Antibody Fv mutants against a Rhizobium carbon monoxide dehydrogenase small subunit

The target is the small subunit of an aerobic-type carbon monoxide dehydrogenase (CoxS/CutS family) from Rhizobium, or possibly one domain of it. The binder is an antibody Fv with a heavy chain (HC) and a light chain (LC).

Target sequence: MTLSSKQLSLTINDKAVGPIDVPEAMMMQDFLYEYLNLTGSRMGCGQGICHACTVIVEKDDGALEEMRTCIVGAHWFAGRKVRTVEGHAKRDANGAIMELSPVQQAFIEHFSFQCGYCTPGFVTAASVLLDKLRREPVRRAELEQAITNTLGSHICRCTGYVRYFEAVRDLALQTPGLVKA

Starting Fv: VH: DVQLQESGPSLVKPSQTLSLTCSVTGDTINIGMWSWIRKFPGNRLEYMGYVLGGGLTKYNPSLKSRISITRDTSKNQYYLDLNSVTTEDTATYYCANSGFEYWGQGTLVTVSA VL: DIVLTQSPATLSVTPGNSVSLSCRASQSVSDYLHWYQQKSHESPRLLIKYASTLESGIPSRFRGRGRGTRFRLSINSVETEDFGMYFCQQWKSFPLTFGGGTKLEIK

Co-folded model of the target and the binder:
Amino acid sequence: MTLSSKQLSLTINDKAVGPIDVPEAMMMQDFLYEYLNLTGSRMGCGQGICHACTVIVEKDDGALEEMRTCIVGAHWFAGRKVRTVEGHAKRDANGAIMELSPVQQAFIEHFSFQCGYCTPGFVTAASVLLDKLRREPVRRAELEQAITNTLGSHICRCTGYVRYFEAVRDLALQTPGLVKA
Amino acid sequence: DVQLQESGPSLVKPSQTLSLTCSVTGDTINIGMWSWIRKFPGNRLEYMGYVLGGGLTKYNPSLKSRISITRDTSKNQYYLDLNSVTTEDTATYYCANSGFEYWGQGTLVTVSA
Amino acid sequence: DIVLTQSPATLSVTPGNSVSLSCRASQSVSDYLHWYQQKSHESPRLLIKYASTLESGIPSRFRGRGRGTRFRLSINSVETEDFGMYFCQQWKSFPLTFGGGTKLEIK
């Protein structure tokens, strides 16, 4: 008996990818790493708890949702629009970063990371939050709770959570249209 | 901006190997899916195959055993070799990126004695 | 291989009028279908991805629709720059295949 494969086609970072023969049991993280050399989603706990392995999926209505690639199979993503952490920064032909996203830049400015292990998950979660705030601004009094609700489920073993929180708060306040009086 | 550029000989004799280079700027071939496509006289397009960022290749069965796609990631180039060509391989050859948003200009290769 | 049949092979139109081009697949490709424009001596230009999503920089007079086996590309109020070849392409099943094309020409 052989392991069964199915052809997989999807959109990653705005680019059509596939059809590619992918084992039915392969996890999305392994597919991204081994087939496409997209290594920004990290294996953390392997059980979906720490959220280091998350990507963004666009739902049919255009809303963004986090998905944990270490516990969700690659074929679940068939036909979906996926953004990996690599898709937040612009890079040159050698892979060198040319331009960071606002979230990534804010994290650098606040020294929000220690080892880089947790940072992809926080970039993902913060990016989803800022997208929501662009569409549905919150009152200033509600901002801190919105940040906590978004970032608080991400486990940080490098003691960086407070700096991630501060970076997101300050970015939201300095970006026009995200926070209303 | 991403740019792709095909290069190689414009004339190849039957039974020889057609060899082309795609040079990529503005993106890395180490990530994603990178393709070769050709257009025959009469406007028929044929997808030839791809190489993935992880190194795997897949080729159109119509070309199997004659085609090879390789790459040199240090030069950010990938290559097409088509063996044992005939006049029926006369076509314009294109390289294209993962999303097919960017194509090279195309290079006409004529197979003639 | 999935065969894509485009019709008509040639479509003559006066600028300012609207047209619709057809692409039919021999089996379902869901919405894994792209549309390209190709003018003489140029590379294919991606117009529509996923059957209906307009590529960035493409004029809004282009519209794609369809799912499964039947697809259409509409051009509202054709402009002189729109004349050329139009191809559909599926990426549901390997090998990826293209339609035979529709030539859009001035009447």
């Amino acid at each position: 008996m052989t392991l069964s494969s199915k052809q997989l086609s999807l959109t990653i970072n705005d680019k059509a990818v596939g059809p590619i023969d992918v084992p039915e049991a392969m996890m999305m993280q392994d597919f991204l790493y081994e087939y496409l050399n997209l290594t920004g989603s990290r294996m953390g706990c392997g059980q979906g708890i720490c959220h280091a392995c998350t990507v963004i999926v666009e739902k049919d209505d255009g809303a963004l949702e986090e998905m944990r690639t270490c516990i969700v199979g690659a074929h679940w993503f068939a036909g979906r629009k996926v953004r990996t952490v690599e898709g937040h920064a612009k890079r040159d032909a050698n892979g060198a970063i040319m331009e960071l996203s606002p979230v990534q830049q804010a994290f650098i400015e606040h020294f929000s990371f220690q080892c880089g292990y947790c940072t992809p998950g926080f970039v993902t979660a913060a990016s989803v939050l800022l997208d929501k705030l662009r569409r549905e601004p919150v009152r200033r009094a509600e901002l801190e709770q919105a940040i906590t609700n978004t970032l608080g489920s991400h486990i940080c073993r490098c003691t960086g959570y407070v700096r991630y929180f501060e970076a997101v708060r300050d970015l939201a306040l300095q970006t026009p249209g995200l926070v209303k009086a | 901006d991403v740019q792709l550029q095909e290069s190689g000989p414009s004339l190849v004799k039957p039974s020889q190997t057609l060899s082309l280079t795609c040079s990529v700027t503005g993106d890395t071939i180490n990530i994603g899916m990178w393709s070769w496509i050709r257009k025959f006289p009469g406007n028929r397009l044929e997808y030839m195959g791809y190489v993935l960022g992880g190194g795997l290749t897949k080729y159109n069965p119509s070309l199997k055993s004659r085609i090879s796609i390789t790459r040199d990631t240090s030069k950010n180039q990938y290559y097409l070799d088509l063996n044992s060509v005939t006049t029926e391989d006369t076509a314009t050859y294109y390289c294209a990126n993962s999303g097919f948003e960017y194509w090279g200009q195309g290079t006409l290769v004529t197979v003639s004695a | 291989d999935i065969v894509l049949t485009q019709s008509p092979a040639t479509l003559s139109v006066t600028p300012g009028n609207s047209v619709s081009l057809s692409c039919r697949a021999s089996q379902s490709v869901s919405d894994y279908l792209h549309w390209y424009q190709q003018k003489s001596h140029e590379s294919p230009r991606l117009l529509i991805k996923y059957a209906s999503t307009l590529e960035s920089g493409i004029p809004s007079r282009f519209r794609g629709r369809g799912r499964g086996t039947r697809f259409r590309l509409s051009i509202n109020s054709v402009e002189t720059e729109d004349f050329g070849m139009y191809f559909c392409q599926q990426w549901k099943s390997f090998p990826l295949t293209f339609g035979g094309g529709t030539k859009l020409e001035i009447k």

The site covers the target's strands and loops from Q7 to D21, the helical stretch E34 to L36, and loop residues including N37, L38 and G79. Binder residues carry an HC or LC prefix and are numbered sequentially along each chain, without an antibody numbering scheme. All complexes here are computer models, and every outcome is a prediction from them, not a measurement.

Mutant 1. HC L52T + LC L96F. In the starting design, HC L52 in CDR-H2 lies against target I20 and Y35, and LC L96 in CDR-L3 rests on target P19. The mutant scores far below the start, with no reliable binding pose, and is dropped. Threonine may offer too little nonpolar surface, or phenylalanine may crowd the proline, but the two effects cannot be separated.

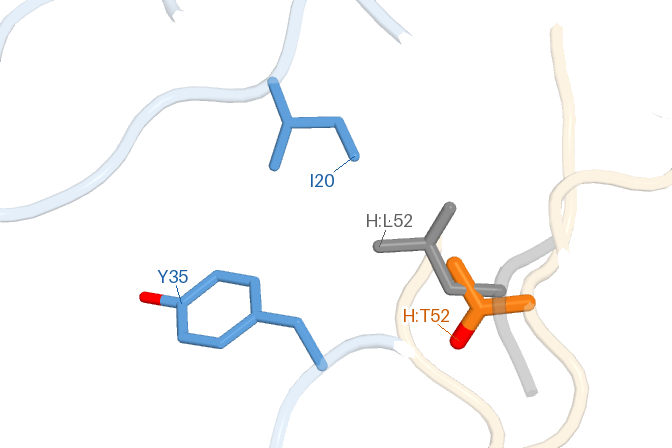
HC L52T near target I20 and Y35, overlaid on the earlier pose, with the old side chain gray, the new one orange and target residues blue. Here and below, any dashes link polar atoms that lie close in one sampled model; some don't hold up in repeat predictions, and the text doesn't count them.

Mutant 2. HC M33E + HC L56A + HC S98E + LC F94I. HC M33 touches target G18, HC L56 touches target Y35, and HC S98 meets target K15 while hydrogen bonding to the target's A16 backbone. LC F94 covers target P19, and its backbone bonds to target Q7. This combination ranks much lower than the start, and the model cannot place it with confidence. Partly burying new charges while trimming hydrophobic side chains is a plausible cost.

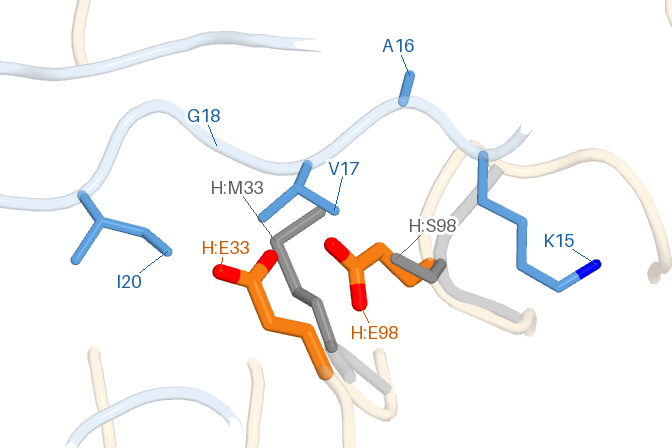
HC M33E and HC S98E overlaid on the earlier pose, beside target K15, A16, V17 and G18.

Mutant 3. HC Y50L + HC K58T. Both sit in CDR-H2, where HC Y50 hydrogen bonds to the backbone of target P19 and HC K58 forms a salt bridge with target D21. The prediction puts the pair far behind the start, which stays in place. No dependable complex emerges. Leucine has no hydroxyl and threonine no charge, so lost polar pairing may be responsible.

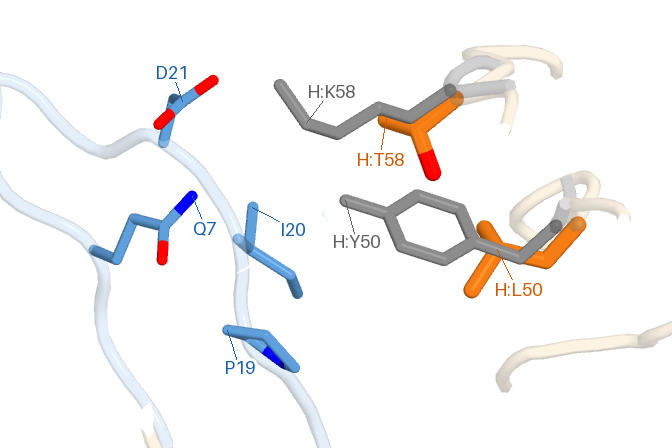
HC K58T and HC Y50L overlaid on the earlier pose, near target P19, I20 and D21.

Mutant 4. HC I31V + LC Y50W. HC I31 in CDR-H1 leans on target L38, while LC Y50 in CDR-L2 both packs against target T11 and hydrogen bonds to it. The mutant is predicted to bind more tightly and becomes the best design so far. HC V31 still reaches target L38. LC W50 keeps a hydrogen bond to target T11 and now lies against target L10 and G79, and HC G99 gains a backbone bond with target A16. The indole probably suits this spot by combining a broad face with a hydrogen bond donor, though it is not tested alone.

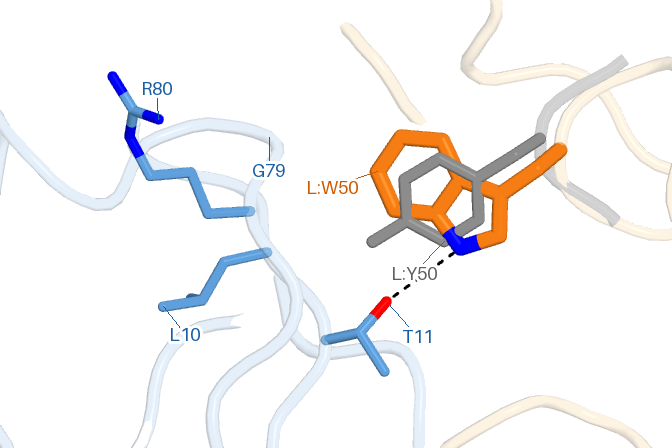
LC Y50W with target L10, T11, G79 and R80.

Mutant 5. HC V31T + HC L52F. HC V31 contacts target L38, and HC L52 contacts target I20 and Y35. Against mutant 4, this one scores far lower and is set aside. Its pose is uncertain. Threonine brings a hydroxyl to a hydrophobic contact, and a rigid ring may fit less well than leucine.

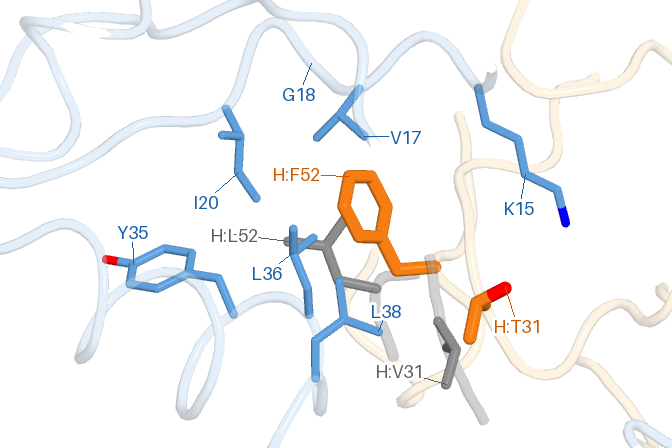
HC L52F and HC V31T among target I20, Y35, L36 and L38.

Mutant 6. HC L52F + HC G53S. The same leucine changes, now along with HC G53, which only grazes target Y35, L36 and N37. The result comes out far behind mutant 4 in the prediction, again without a trustworthy pose. HC L52F is common to this mutant and the previous one, which makes it a suspect, although the loop may also need glycine's backbone freedom.

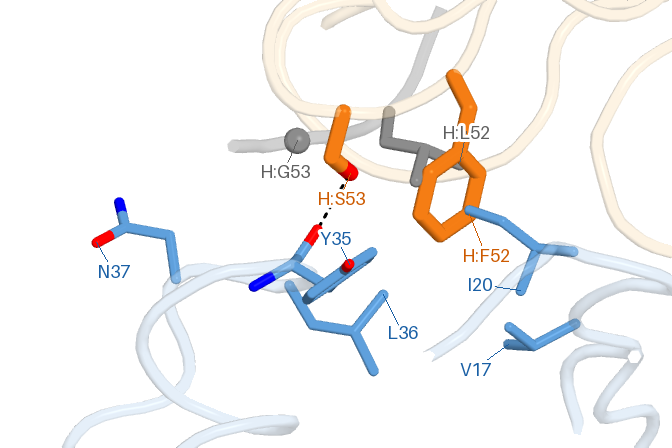
HC L52F and HC G53S near target I20, Y35, L36 and N37.

Mutant 7. HC N30H + HC M33N. In CDR-H1, the HC N30 backbone hydrogen bonds to target N37, and HC M33 now lies across target V17 and G18. The mutant ranks far lower than the best design so far and has no settled placement. Histidine could in principle keep the backbone bond. Asparagine, like the earlier glutamate, may be too polar to replace methionine here.

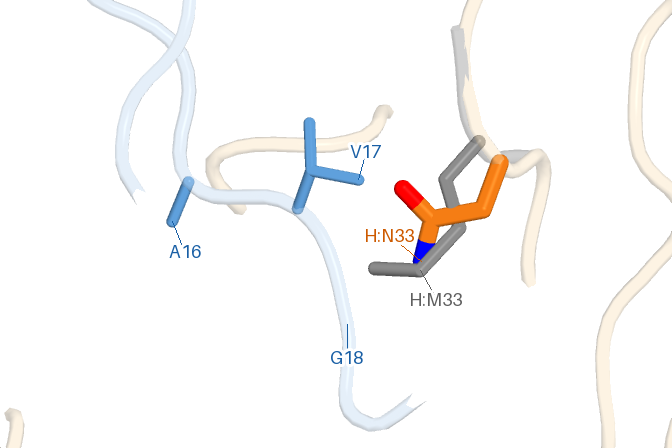
HC M33N overlaid on the earlier pose, beside target A16, V17 and G18.

Mutant 8. HC T28G + HC S98A + LC W91F + LC F94Y. HC T28 brushes target A93, and HC S98 touches target K15. LC W91 spans target S9, L10 and A16, with a backbone bond to that serine, while LC F94 meets target Q7 and P19. Predicted binding is much weaker than for mutant 4. The changes are chemically modest, and with no credible complex to inspect, the drop is unexplained.

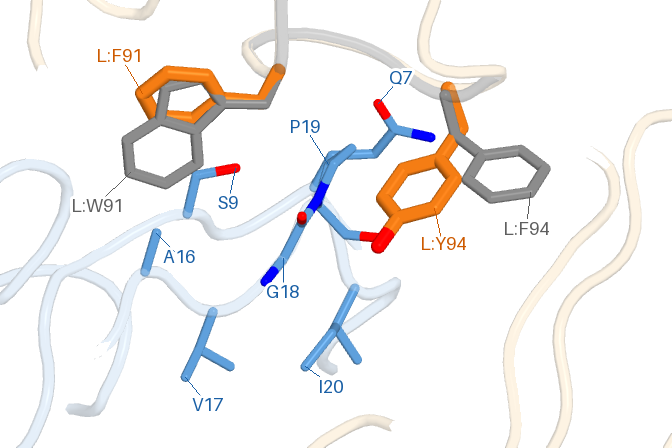
LC W91F and LC F94Y overlaid on the earlier pose, along target Q7, S9, A16 and P19.

Mutant 9. HC L52R + HC G53P + LC W91Y + LC L96I. The HC pair faces the target's I20 and Y35 region, LC W91 meets target S9, L10 and A16, and LC L96 sits on target P19. This set scores far below mutant 4 and gives no reliable pose. Arginine on a hydrophobic patch and proline in place of a flexible glycine are the likeliest liabilities.

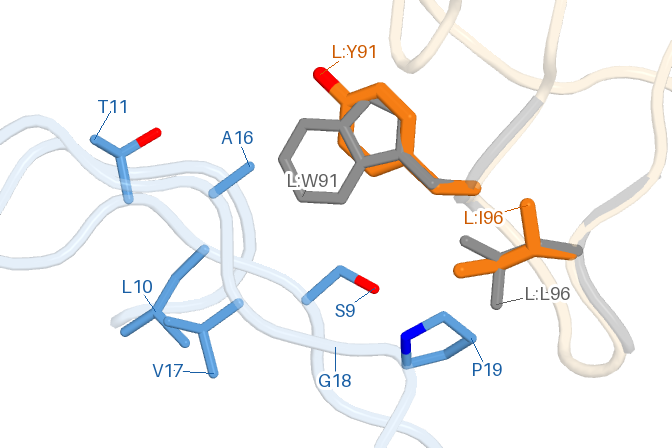
LC W91Y and LC L96I overlaid on the earlier pose, near target S9, L10, A16 and P19.

Mutant 10. HC G54D + LC Y32W. HC G54 forms a backbone-to-backbone hydrogen bond with target Y35. LC Y32 in CDR-L1 lies against target S9 and G79 and bonds to the latter's backbone. The prediction leaves this mutant well behind mutant 4, with its placement unresolved. Aspartate may disturb the close backbone approach, and tryptophan may fail to reproduce tyrosine's bonding geometry.

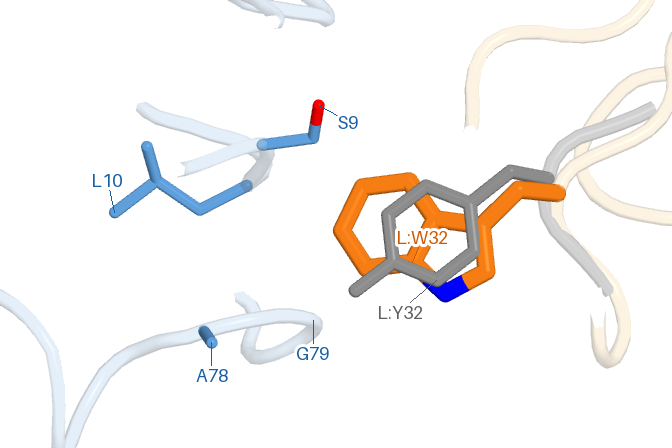
LC Y32W overlaid on the earlier pose, next to target S9, L10, A78 and G79.

Mutant 11. HC G99I + LC F94V. HC G99 in CDR-H3 pairs its backbone with target A16, and LC F94 covers target P19 while bonding to target Q7. The mutant is predicted to bind more weakly, so mutant 4 is retained. HC I99 touches target A16 but loses the hydrogen bond, whereas LC V94 keeps its bond and packs against target Q7 and P19. Contacts also vanish between HC S98 and target K15, LC Y32 and target G79, and LC W91 and target L10. The branched isoleucine may hold the loop off the strand, loosening the wider fit.

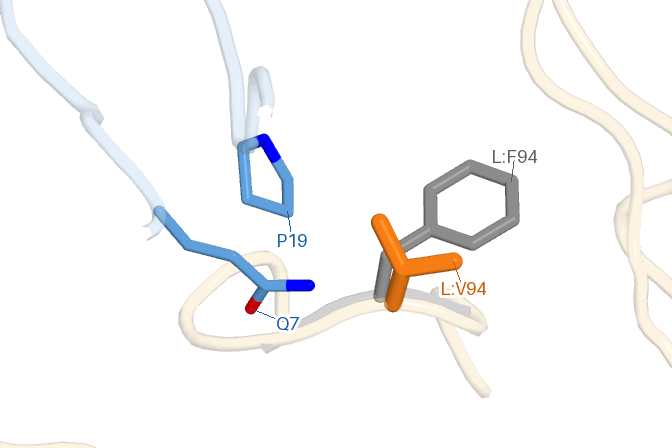
LC F94V with target Q7 and P19.

Mutant 12. HC N30S + HC G32F. Both original residues bind through their backbones, HC N30 to target N37 and HC G32 to target L36. The pair ranks higher than mutant 4 and is carried forward. Both bonds survive, HC F32 reaches target I12, K15, V17 and L38, and HC S98 regains its bond to the target's A16 backbone. The ring appears to fill a largely hydrophobic space that glycine left empty, although the serine may also contribute.

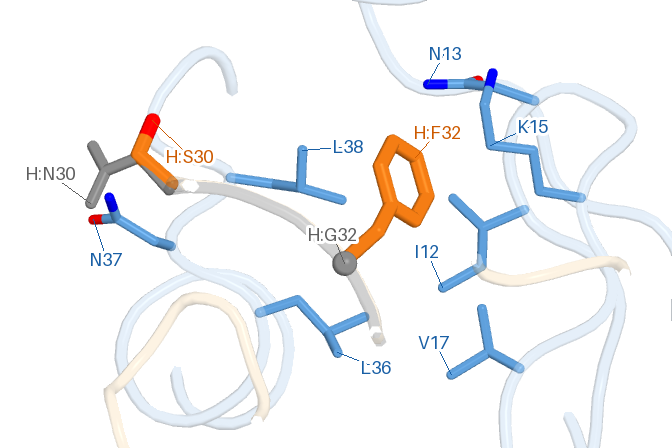
HC G32F and HC N30S with target I12, K15, V17, L36, N37 and L38.

Mutant 13. HC V31I + HC F32M + HC S98G + LC W91N. HC V31 touches target N37 and L38, HC F32 occupies the space beside target I12, and HC S98 meets target K15 and A16. LC W91 now lies on target A16 and V17, with its backbone bonded to target S9. The mutant scores above mutant 12 and replaces it as the best design so far.

HC I31 keeps the valine's contacts, and HC M32 retains target I12, L38 and the bond to target L36. HC G98 hardly reaches the target, and LC N91 keeps only its backbone bond. Elsewhere, HC M33 picks up target V17, HC E101 packs against target K15 and bonds to the target's A16 backbone, and HC Y50 loses its bond to target P19. Less bulk may let neighboring residues settle closer, but no single mutation can be credited.

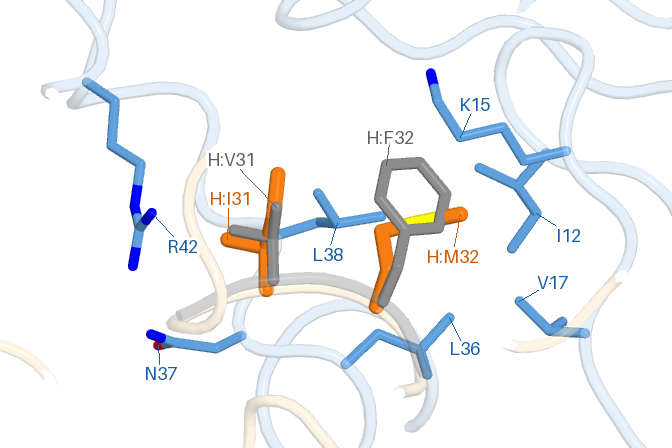
HC F32M and HC V31I with target I12, L36, N37 and L38.

Mutant 14. HC G53D + HC L56F. HC G53 skims target Y35, L36 and N37, and HC L56 rests on target Y35. This mutant ranks far lower than mutant 13 and lacks a convincing pose. As with serine and proline, aspartate may not be accommodated in place of this glycine, though the larger ring at HC 56 could also interfere.

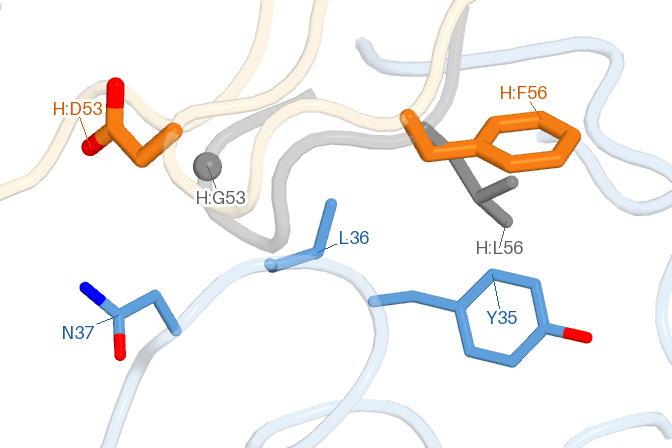
HC L56F and HC G53D overlaid on the earlier pose, near target Y35, L36 and N37.

Mutant 13 is the best design overall, ranking far higher than the start with a confidently modeled interface. Its net mutations are HC N30S + HC G32M + HC S98G + LC Y50W + LC W91N, with HC 31 back at isoleucine.

Final Fv: VH: DVQLQESGPSLVKPSQTLSLTCSVTGDTISIMMWSWIRKFPGNRLEYMGYVLGGGLTKYNPSLKSRISITRDTSKNQYYLDLNSVTTEDTATYYCANGGFEYWGQGTLVTVSA VL: DIVLTQSPATLSVTPGNSVSLSCRASQSVSDYLHWYQQKSHESPRLLIKWASTLESGIPSRFRGRGRGTRFRLSINSVETEDFGMYFCQQNKSFPLTFGGGTKLEIK

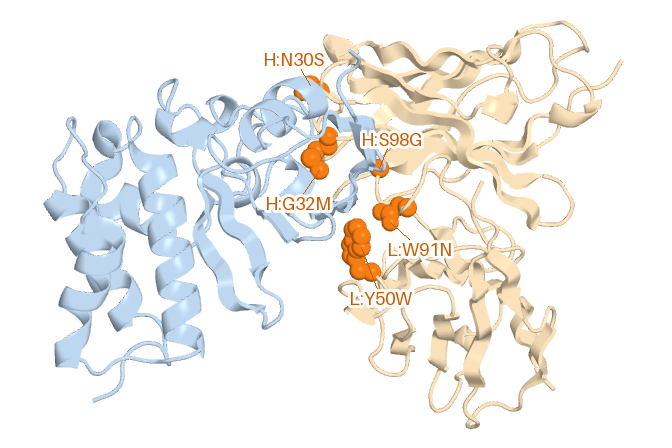
The final complex, with the target pale blue, the binder pale orange and side chains that differ from the start as orange spheres.

For this target, the predictions favor hydrophobic packing alongside backbone hydrogen bonds. In CDR-H1, that means isoleucine or valine at HC 31 against target L38, methionine or phenylalanine at HC 32 toward target I12 and L38, and methionine at HC 33 over target V17 and G18. In CDR-H2, the favored designs keep leucines at HC 52 and HC 56 around target Y35, glycines at HC 53 and HC 54, and HC K58 opposite target D21. HC G99 and HC E101 bond to the target's A16 backbone, while HC E101 and HC Y102 pack against target K15.

On the light chain, the predictions favor LC Y32 and LC W50, aromatics that also hydrogen bond, against target S9 to T11 and G79, with LC F94 and LC L96 covering target P19. LC 91 bonds to target S9 through its backbone and need not be aromatic. They disfavor replacing the CDR-H2 leucines or glycines, polar residues at HC 33, and bulk at HC 99. Since every mutant combines mutations, these preferences are inferences, best supported at HC 52 and HC 53, where varied replacements all accompany large predicted losses.